# Designing a minibinder against an Hsp90 activator homologue

The target is the Activator of Hsp90 ATPase homologue 1/2-like C-terminal domain-containing protein from Actinomycetes.

Target sequence: MRTSIDPEATAATEPALTVERTMTASAAALYRAWTDRFGDWFAEPDTVLMRAEVDVPYFFETLFEGQRHPHHGRFVELVPDELVTLTWTNAAVQGAETVVRVDLSPAEGGCHLTLRHGGFPDDETRDQTKDAWPQVLEHLDHVIRGE

Starting binder sequence: LSFDERKLKDPSLRRGFVQAVDTIKRYAAYTSDKDERREYFSKLLRMFDIPYAGKPNYEAAREYLKELMDAFLAER

A model of the two together, with the target as the first chain:
Amino acid sequence: MRTSIDPEATAATEPALTVERTMTASAAALYRAWTDRFGDWFAEPDTVLMRAEVDVPYFFETLFEGQRHPHHGRFVELVPDELVTLTWTNAAVQGAETVVRVDLSPAEGGCHLTLRHGGFPDDETRDQTKDAWPQVLEHLDHVIRGE
Amino acid sequence: LSFDERKLKDPSLRRGFVQAVDTIKRYAAYTSDKDERREYFSKLLRMFDIPYAGKPNYEAAREYLKELMDAFLAER
Repeated sequence: MRTSIDPEATAATEPALTVERTMTASAAALYRAWTDRFGDWFAEPDTVLMRAEVDVPYFFETLFEGQRHPHHGRFVELVPDELVTLTWTNAAVQGAETVVRVDLSPAEGGCHLTLRHGGFPDDETRDQTKDAWPQVLEHLDHVIRGE
Repeated sequence: LSFDERKLKDPSLRRGFVQAVDTIKRYAAYTSDKDERREYFSKLLRMFDIPYAGKPNYEAAREYLKELMDAFLAER
């Protein structure tokens, strides 16, 4: 019997992490940022190859300290303005197929964002990634506010 | 086409190779358009090259990925 493809259970596969942030951006703006606007906040715009469709592979690169960092994966579940689940593979996760699940819940003055990231190859990689996500989410909110 | 993954002793390279193979097959299933396949395959190959160039047995893994990509490009 095939394994369930429940995105929440997959993003909870240990080692895993959870990060939450109350964002000033709307759920709709955040959904677009995580599906077809990665080039506005996270990725180098000319490197993005992405369609917001389940099972469609995506690619992009980030640029940090003069180094290019390829990212690739596929979307697993998409619920407009509420949920984005995608696989997430790069060198930082040592080539593992990790899963990122982003839950968006409208809140007074913005949106509550919960990010779950699971399937890490070890605890150290999970911990390093957990340390990075809060700054990434803060940057995302700044970009949407009109940086 | 077959490849002995046990030759890839570096755990990161082995995982990256397995994911690259899976991704090639998914792109082939997603589109039959040769221009789209070429674009996707070229990006994936570069994304594989960046983190793994110079690792032991990287060249053999890369050659296999290229052969697999070429096989899907030749299907039509």

All structures and binding changes here are computed rather than measured, and reflect how a prediction model judges each variant's interface.

## Round 1

Q: What does p.Lys43Trp, in the binder's second helix, do to the starting design?

A: Predicted binding is weaker. Lys43 rests against target Leu49 and Phe59, and tryptophan extends that contact to Thr47 and Glu61. Elsewhere, binder Gln19 gains hydrogen bonds while Arg15 loses its bond to the target's Gln94 side chain. The bulky ring may shift how the binder sits. The starting sequence remains the working design.

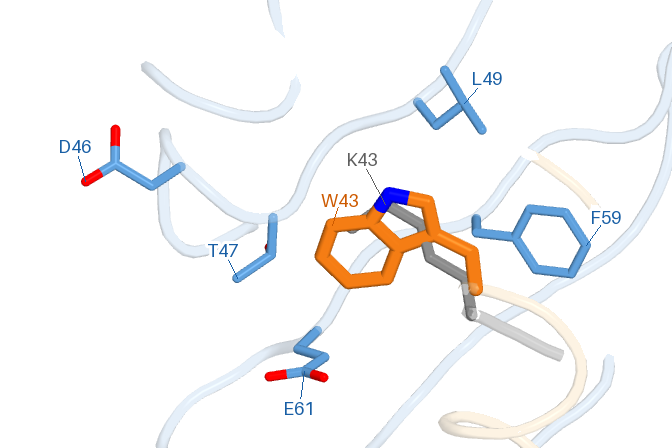
The p.Lys43Trp site, with the old side chain gray, the new one orange, and target Thr47, Leu49, Phe59 and Glu61 blue. In every panel, a dashed line is a polar contact in that particular model; some don't hold up in repeat predictions, and the text doesn't count them.

## Round 2

Q: How does p.Arg26Gln, in the binder's first helix, fare?

A: It is expected to hurt badly. Arg26 lies against target Arg74 despite their shared positive charge, whereas glutamine only grazes Arg74 and Pro57. Losing the close fit may outweigh any relief from repulsion. Arg26 stays.

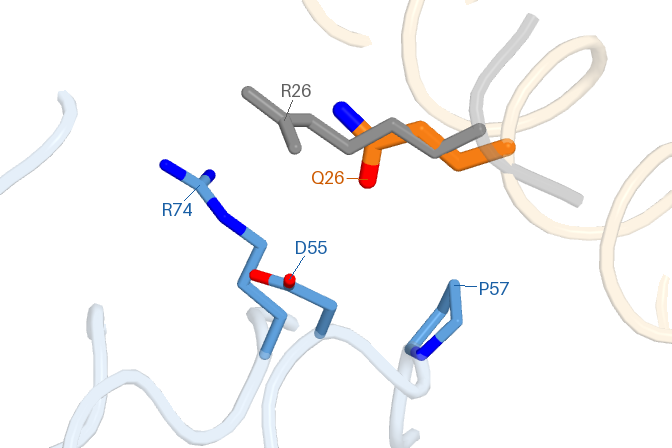
The p.Arg26Gln site with target Asp55, Pro57 and Arg74.

## Round 3

Q: What follows from p.Glu36Asp, which shortens an acidic side chain in the second helix?

A: Predicted binding is much stronger. Glu36 forms a salt bridge with target Arg51, while aspartate makes no lasting target contact. However, binder Gln19 now meets target Thr89, binder Thr23 hydrogen-bonds to target His72, and binder Tyr40 touches target Pro57, although binder Met47 leaves target Phe59. Releasing the bridge may let both helices settle more favorably. The working design takes on Asp36.

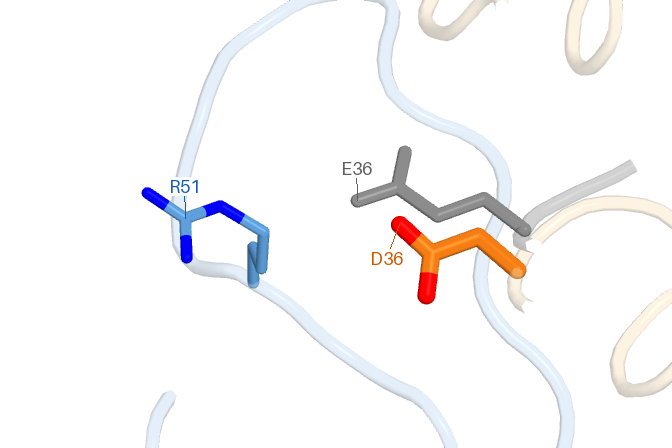
The p.Glu36Asp site with target Arg51.

## Round 4

Q: With Asp36 in place, what does p.Arg26Tyr do?

A: It weakens predicted binding sharply. Arg26 touches target Pro57 and Arg74; tyrosine keeps the Arg74 contact and hydrogen-bonds to target Asp55. On the other helix, binder Tyr40 and Lys43 lose their respective contacts with target Phe59 and Leu49, so the new bond may come at the expense of hydrophobic packing. The replacement is dropped.

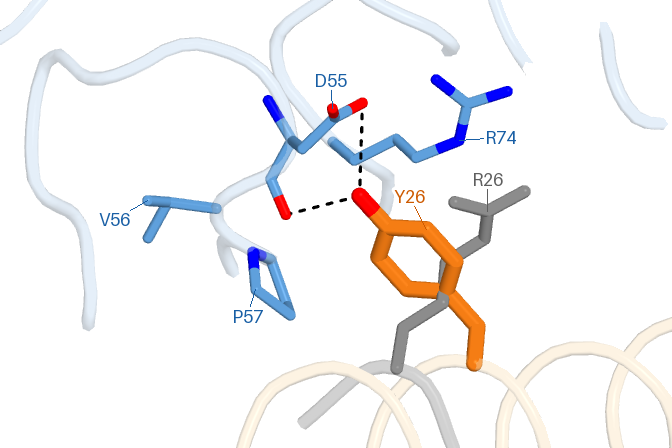
The p.Arg26Tyr site with target Asp55, Val56, Pro57 and Arg74.

## Round 5

Q: What is the effect of p.Arg15Pro in the first helix?

A: A large loss of binding is predicted. Arg15 hydrogen-bonds to the backbone and side chain of target Gln94 and lies along Gly95 and Ala96. Proline hardly reaches this loop, and binder Ser12 also loses touch with it. Lacking a backbone NH, proline may distort the helix as well. The working design keeps Arg15.

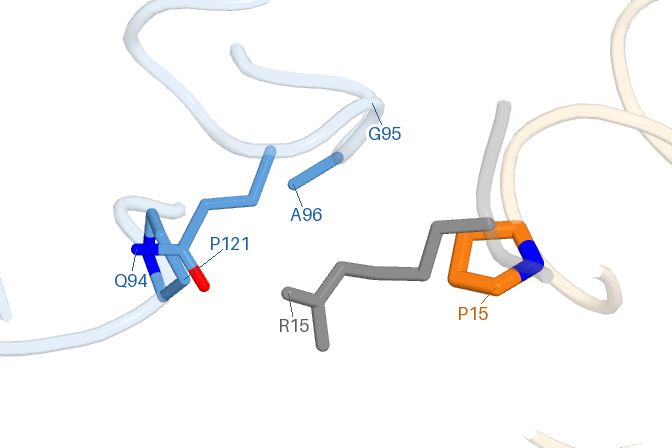
The p.Arg15Pro site with target Gln94, Gly95 and Ala96.

## Round 6

Q: How does the design respond to p.Tyr30Asp, further along the first helix?

A: Predicted binding is far weaker. Tyr30 hydrogen-bonds to target Arg51 and sits against both it and Val56. With aspartate, the binder cannot be placed reliably, so its contacts are unknown. A short, charged side chain is probably a poor cover for the nonpolar valine. Tyr30 is retained.

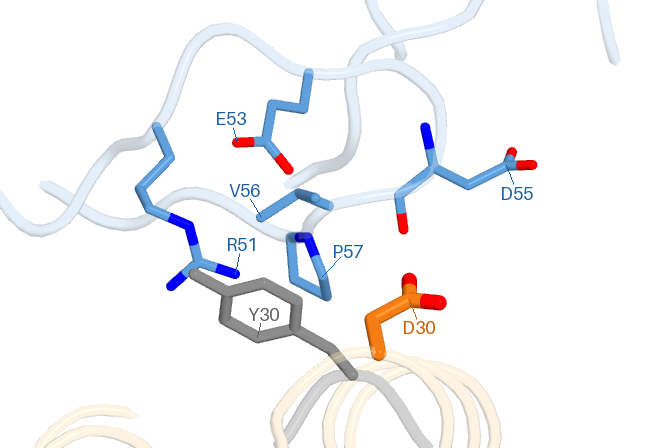
The p.Tyr30Asp site with target Arg51, Glu53, Asp55 and Val56.

## Round 7

Q: What does p.Arg26Gln do now that the working design carries Asp36?

A: Again it is expected to hurt greatly. Arginine's close contact with target Pro57 and Arg74 gives way to glancing contact with these and Asp55. As in round 2, binder Asp22 moves away from the like-charged target Glu97, which evidently does not compensate. Arg26 remains.

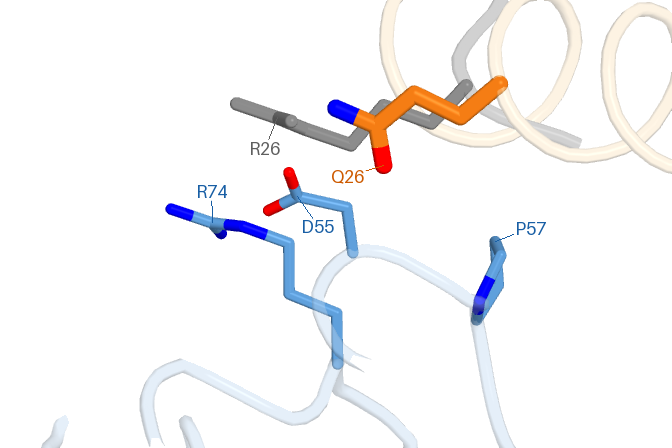
The p.Arg26Gln site with target Asp55, Pro57 and Arg74.

## Round 8

Q: What happens with p.Arg15Met, which puts a long, uncharged side chain in the first helix?

A: Predicted binding falls steeply. Methionine cannot reproduce arginine's hydrogen bonds to target Gln94, and the variant has no dependable modelled placement. Methionine generally suits helices, so the trouble may be a sizeable nonpolar group facing the loop's polar backbone. The working design is unchanged.

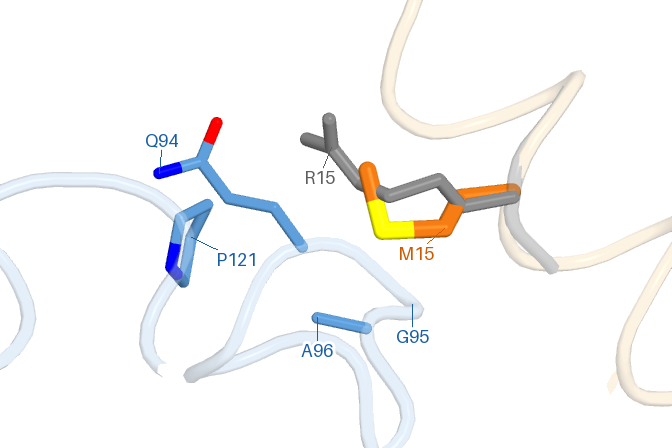
The p.Arg15Met variant laid onto the earlier design's pose, with target Gln94, Gly95 and Ala96.

## Round 9

Q: Where does p.Arg46Ala, in the second helix, leave the design?

A: It leaves predicted binding much weaker. Arg46 forms a salt bridge with target Glu61, close to the positive target Arg68. Alanine holds no contact there, and binder Gln19 parts from target Thr89. This charged patch may need a longer, polar partner. Arg46 is kept.

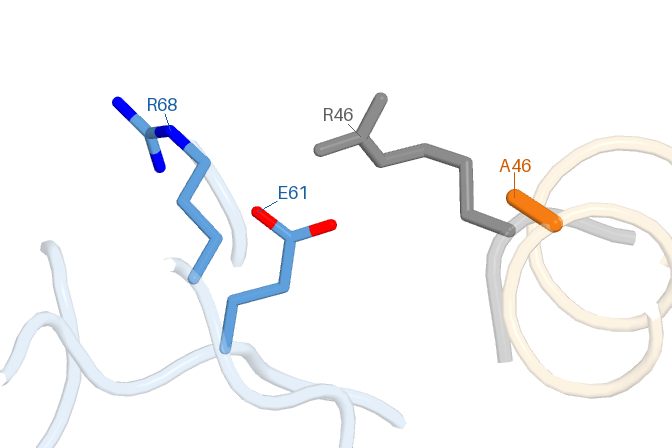
The p.Arg46Ala site with target Glu61 and Arg68.

## Round 10

Q: What comes of p.Ile50Glu, a turn further along the second helix?

A: Little change in binding is expected. Isoleucine's nonpolar contact with target Pro70 is exchanged for a salt bridge to target Arg68, while binder Arg46 loses its bridge to target Glu61. The gains and losses plausibly cancel, and the working design keeps Ile50.

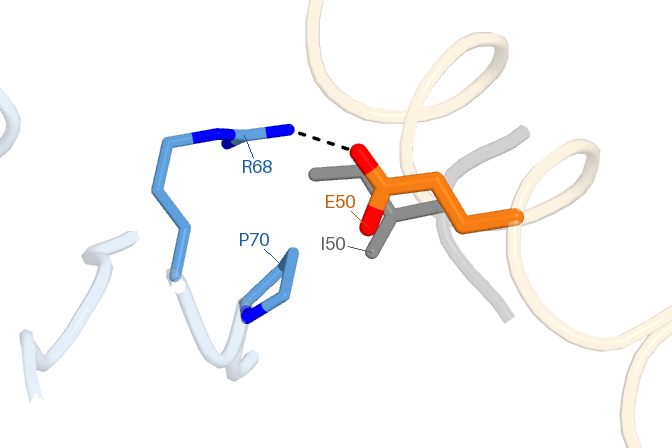
The p.Ile50Glu site with target Arg68 and Pro70.

## Round 11

Q: How does p.Met47Gly, which removes a side chain from the second helix, fare?

A: It is expected to help. Met47 lies against target Pro70 and His72, whereas glycine only brushes Phe59 and Pro70. Binder Arg46 now fits more closely against target Glu61. Removing bulk may let neighboring residues sit better, despite glycine's usual cost to helix stability. Gly47 joins Asp36 in the working design.

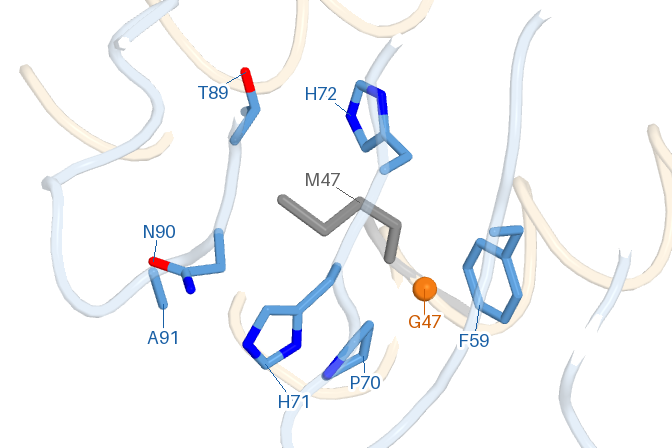
The p.Met47Gly site with target Phe59, Pro70 and His72.

## Round 12

Q: Next to Gly47, what does p.Arg46Gln do?

A: Predicted binding is about the same. The salt bridge to target Glu61 disappears, but so does the like-charge pairing with target Arg68, which glutamine merely skims. The bridge therefore seems dispensable here. The contrast with alanine could reflect glutamine's length and polarity or the new Gly47 background. Arg46 stays.

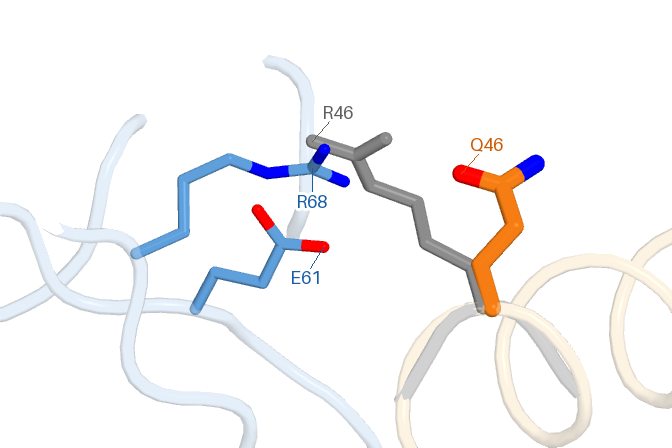
The p.Arg46Gln site with target Glu61 and Arg68.

## Round 13

Q: What is the effect of p.Glu39Gln, which removes a charge from the second helix?

A: It is expected to make little difference. Both side chains rest on target Leu49, suggesting that their similar shape matters more to this contact than charge does. The working design retains Glu39.

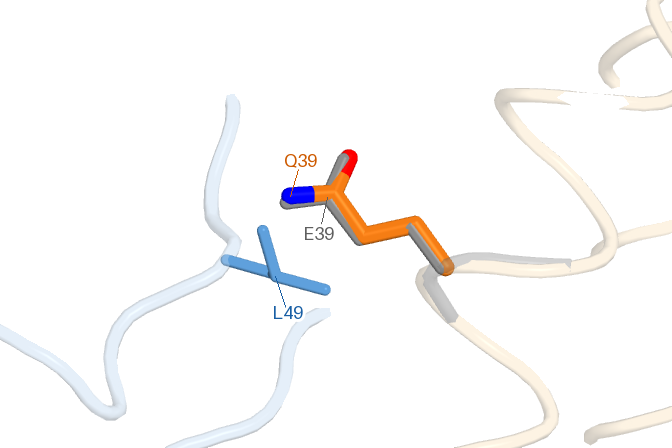
The p.Glu39Gln site with target Leu49.

## Round 14

Q: What happens with p.Thr23Ile in the first helix?

A: Predicted binding holds roughly steady. Thr23 touches target Pro57 and hydrogen-bonds to His72. Isoleucine lacks the hydroxyl for that bond, but keeps the Pro57 contact and reaches target Gly73. Added packing may offset the lost polar interaction. Thr23 remains.

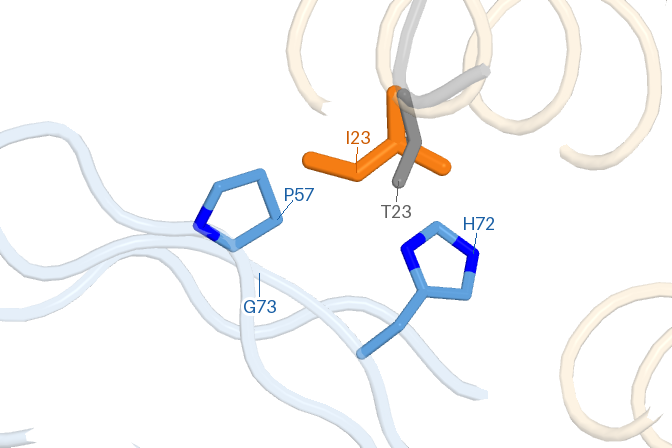
The p.Thr23Ile site with target Pro57, His72 and Gly73.

## Round 15

Q: How does the design respond to p.Lys43Thr in the second helix?

A: The replacement is predicted to be about neutral. Threonine touches target Leu49 and Phe59 as lysine does, though binder Arg46 sits less snugly against target Glu61. These nonpolar partners seem to need some hydrocarbon surface, without requiring a positive charge. Lys43 is kept.

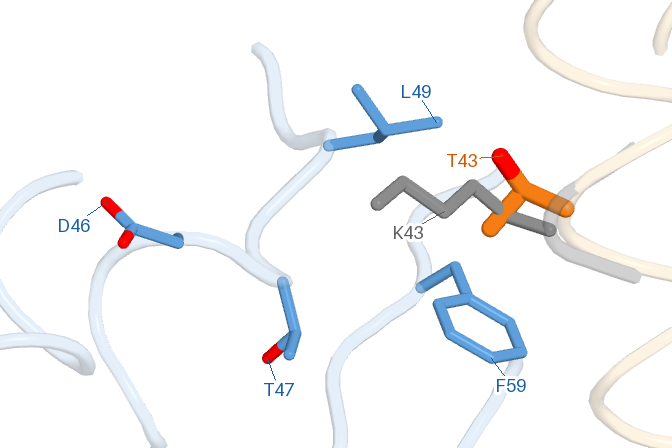
The p.Lys43Thr site with target Asp46, Thr47, Leu49 and Phe59.

## Round 16

Q: What follows from p.Tyr30Met, which swaps a ring in the first helix for a flexible chain?

A: Predicted binding scarcely moves. Methionine gives up the hydrogen bond to target Arg51 but lies against both Arg51 and Val56. Taken with the aspartate result, this suggests that nonpolar coverage matters more here than the bond. The working design keeps Tyr30.

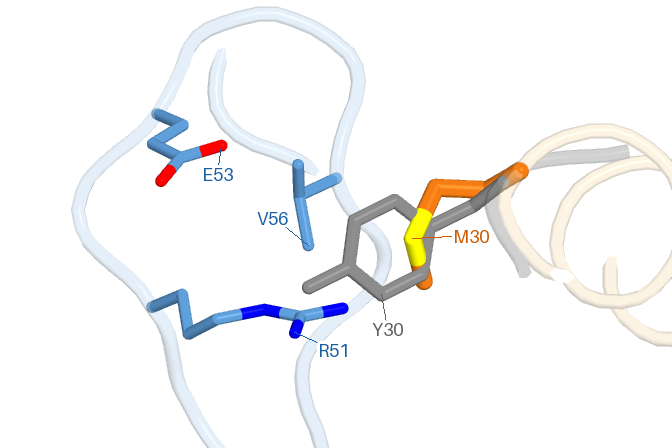
The p.Tyr30Met site with target Arg51, Glu53 and Val56.

## Round 17

Q: What does p.Arg15Gly do in the first helix?

A: Binding is expected to stay much the same. Glycine loses arginine's hydrogen bond to the target's Gln94 backbone and makes only faint contact with Gln94 and Gly95. Lost arginine contacts alone therefore do not explain the proline and methionine results. Those residues may bring their own penalties, or Gly47 may make the design more tolerant. Arg15 stays.

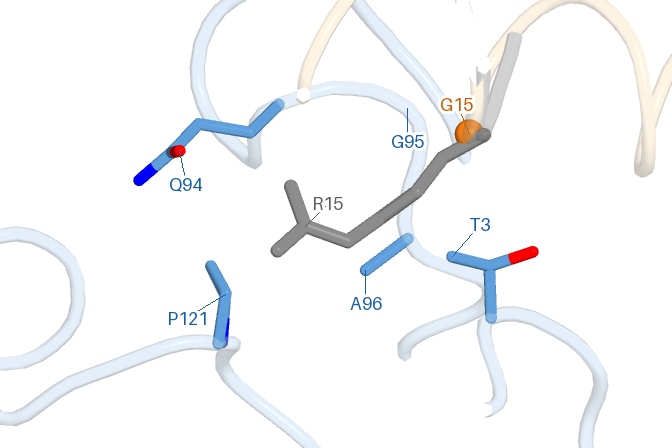
The p.Arg15Gly site with target Gln94, Gly95 and Ala96.

## Round 18

Q: How does p.Arg26Leu, a branched nonpolar replacement in the first helix, fare?

A: Predicted binding is far weaker. Arg26 lies alongside target Arg74, but the leucine variant yields no trustworthy arrangement to compare. Arginine's length and charge may both matter, though the contacts do not fully explain the preference. Arg26 is retained.

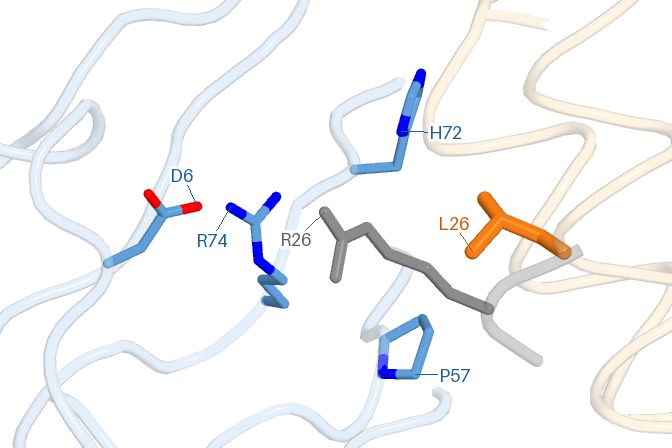
The p.Arg26Leu variant laid onto the earlier design's pose, with target Pro57, His72 and Arg74.

## Round 19

Q: What comes of p.Ser32Asp, in the loop between the binder's first and second helices?

A: No appreciable change in binding is predicted. Neither serine nor aspartate makes sustained contact with the target, so the added charge probably has little to act on. Ser32 stays.

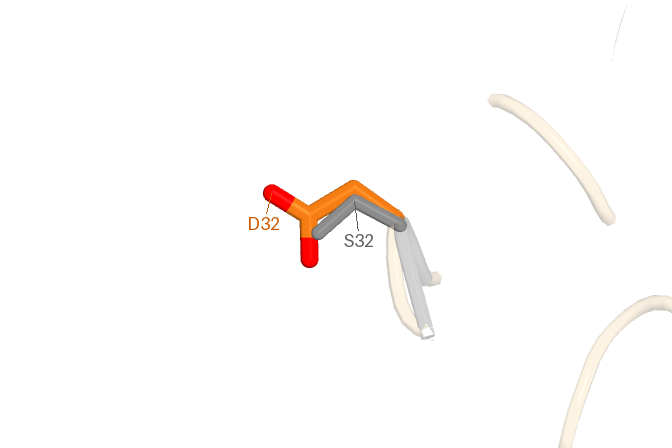
The p.Ser32Asp site, with no target residue close enough to be drawn.

## The final design and what the target wants

The best design overall carries p.Glu36Asp and p.Met47Gly, and its predicted binding is much stronger than that of the start.

Final binder sequence: LSFDERKLKDPSLRRGFVQAVDTIKRYAAYTSDKDDRREYFSKLLRGFDIPYAGKPNYEAAREYLKELMDAFLAER

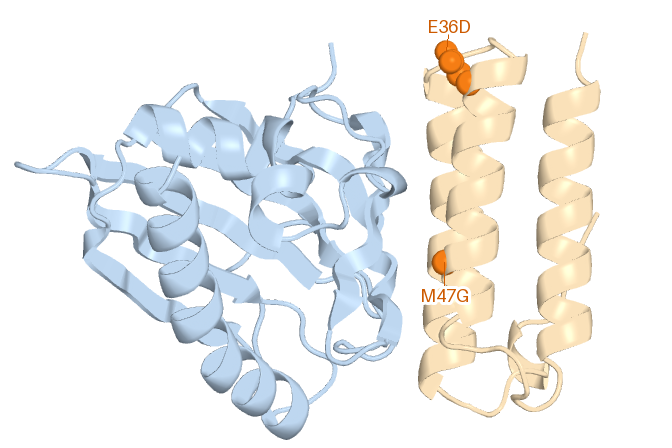
The whole final complex, with the target pale blue, the binder pale orange and the changes from the start, p.Glu36Asp and p.Met47Gly, as orange spheres.

The predictions favor two helices covering the target's strands and nearby loops. On the first helix, binder Gln19 meets target Thr89 and Glu97, while binder Thr23 and Tyr27 cover target Pro57. On the second, binder Tyr40 spans target Leu49, Pro57, Tyr58 and Phe59 and hydrogen-bonds to the Tyr58 backbone, and binder Leu44 meets target His72. Of these binder positions only 23 is varied, and it accepts threonine or isoleucine.

The clearest predicted preference is for arginine at binder position 26, over glutamine, tyrosine or leucine, despite the nearby target Arg74. Position 30 favors a large, mostly nonpolar side chain such as tyrosine or methionine, and position 46 a long polar one such as arginine or glutamine. Less bulk is favored at 36 and 47, where aspartate and glycine give up direct contacts while others form elsewhere. Position 43 accepts lysine or threonine, and position 15 accepts arginine or, at least alongside Gly47, glycine.

The predictions argue against proline or methionine at 15, aspartate at 30, tryptophan at 43 and alanine at 46. They also favor judging a replacement by the fit of both helices, since an added hydrogen bond or salt bridge does not reliably strengthen predicted binding.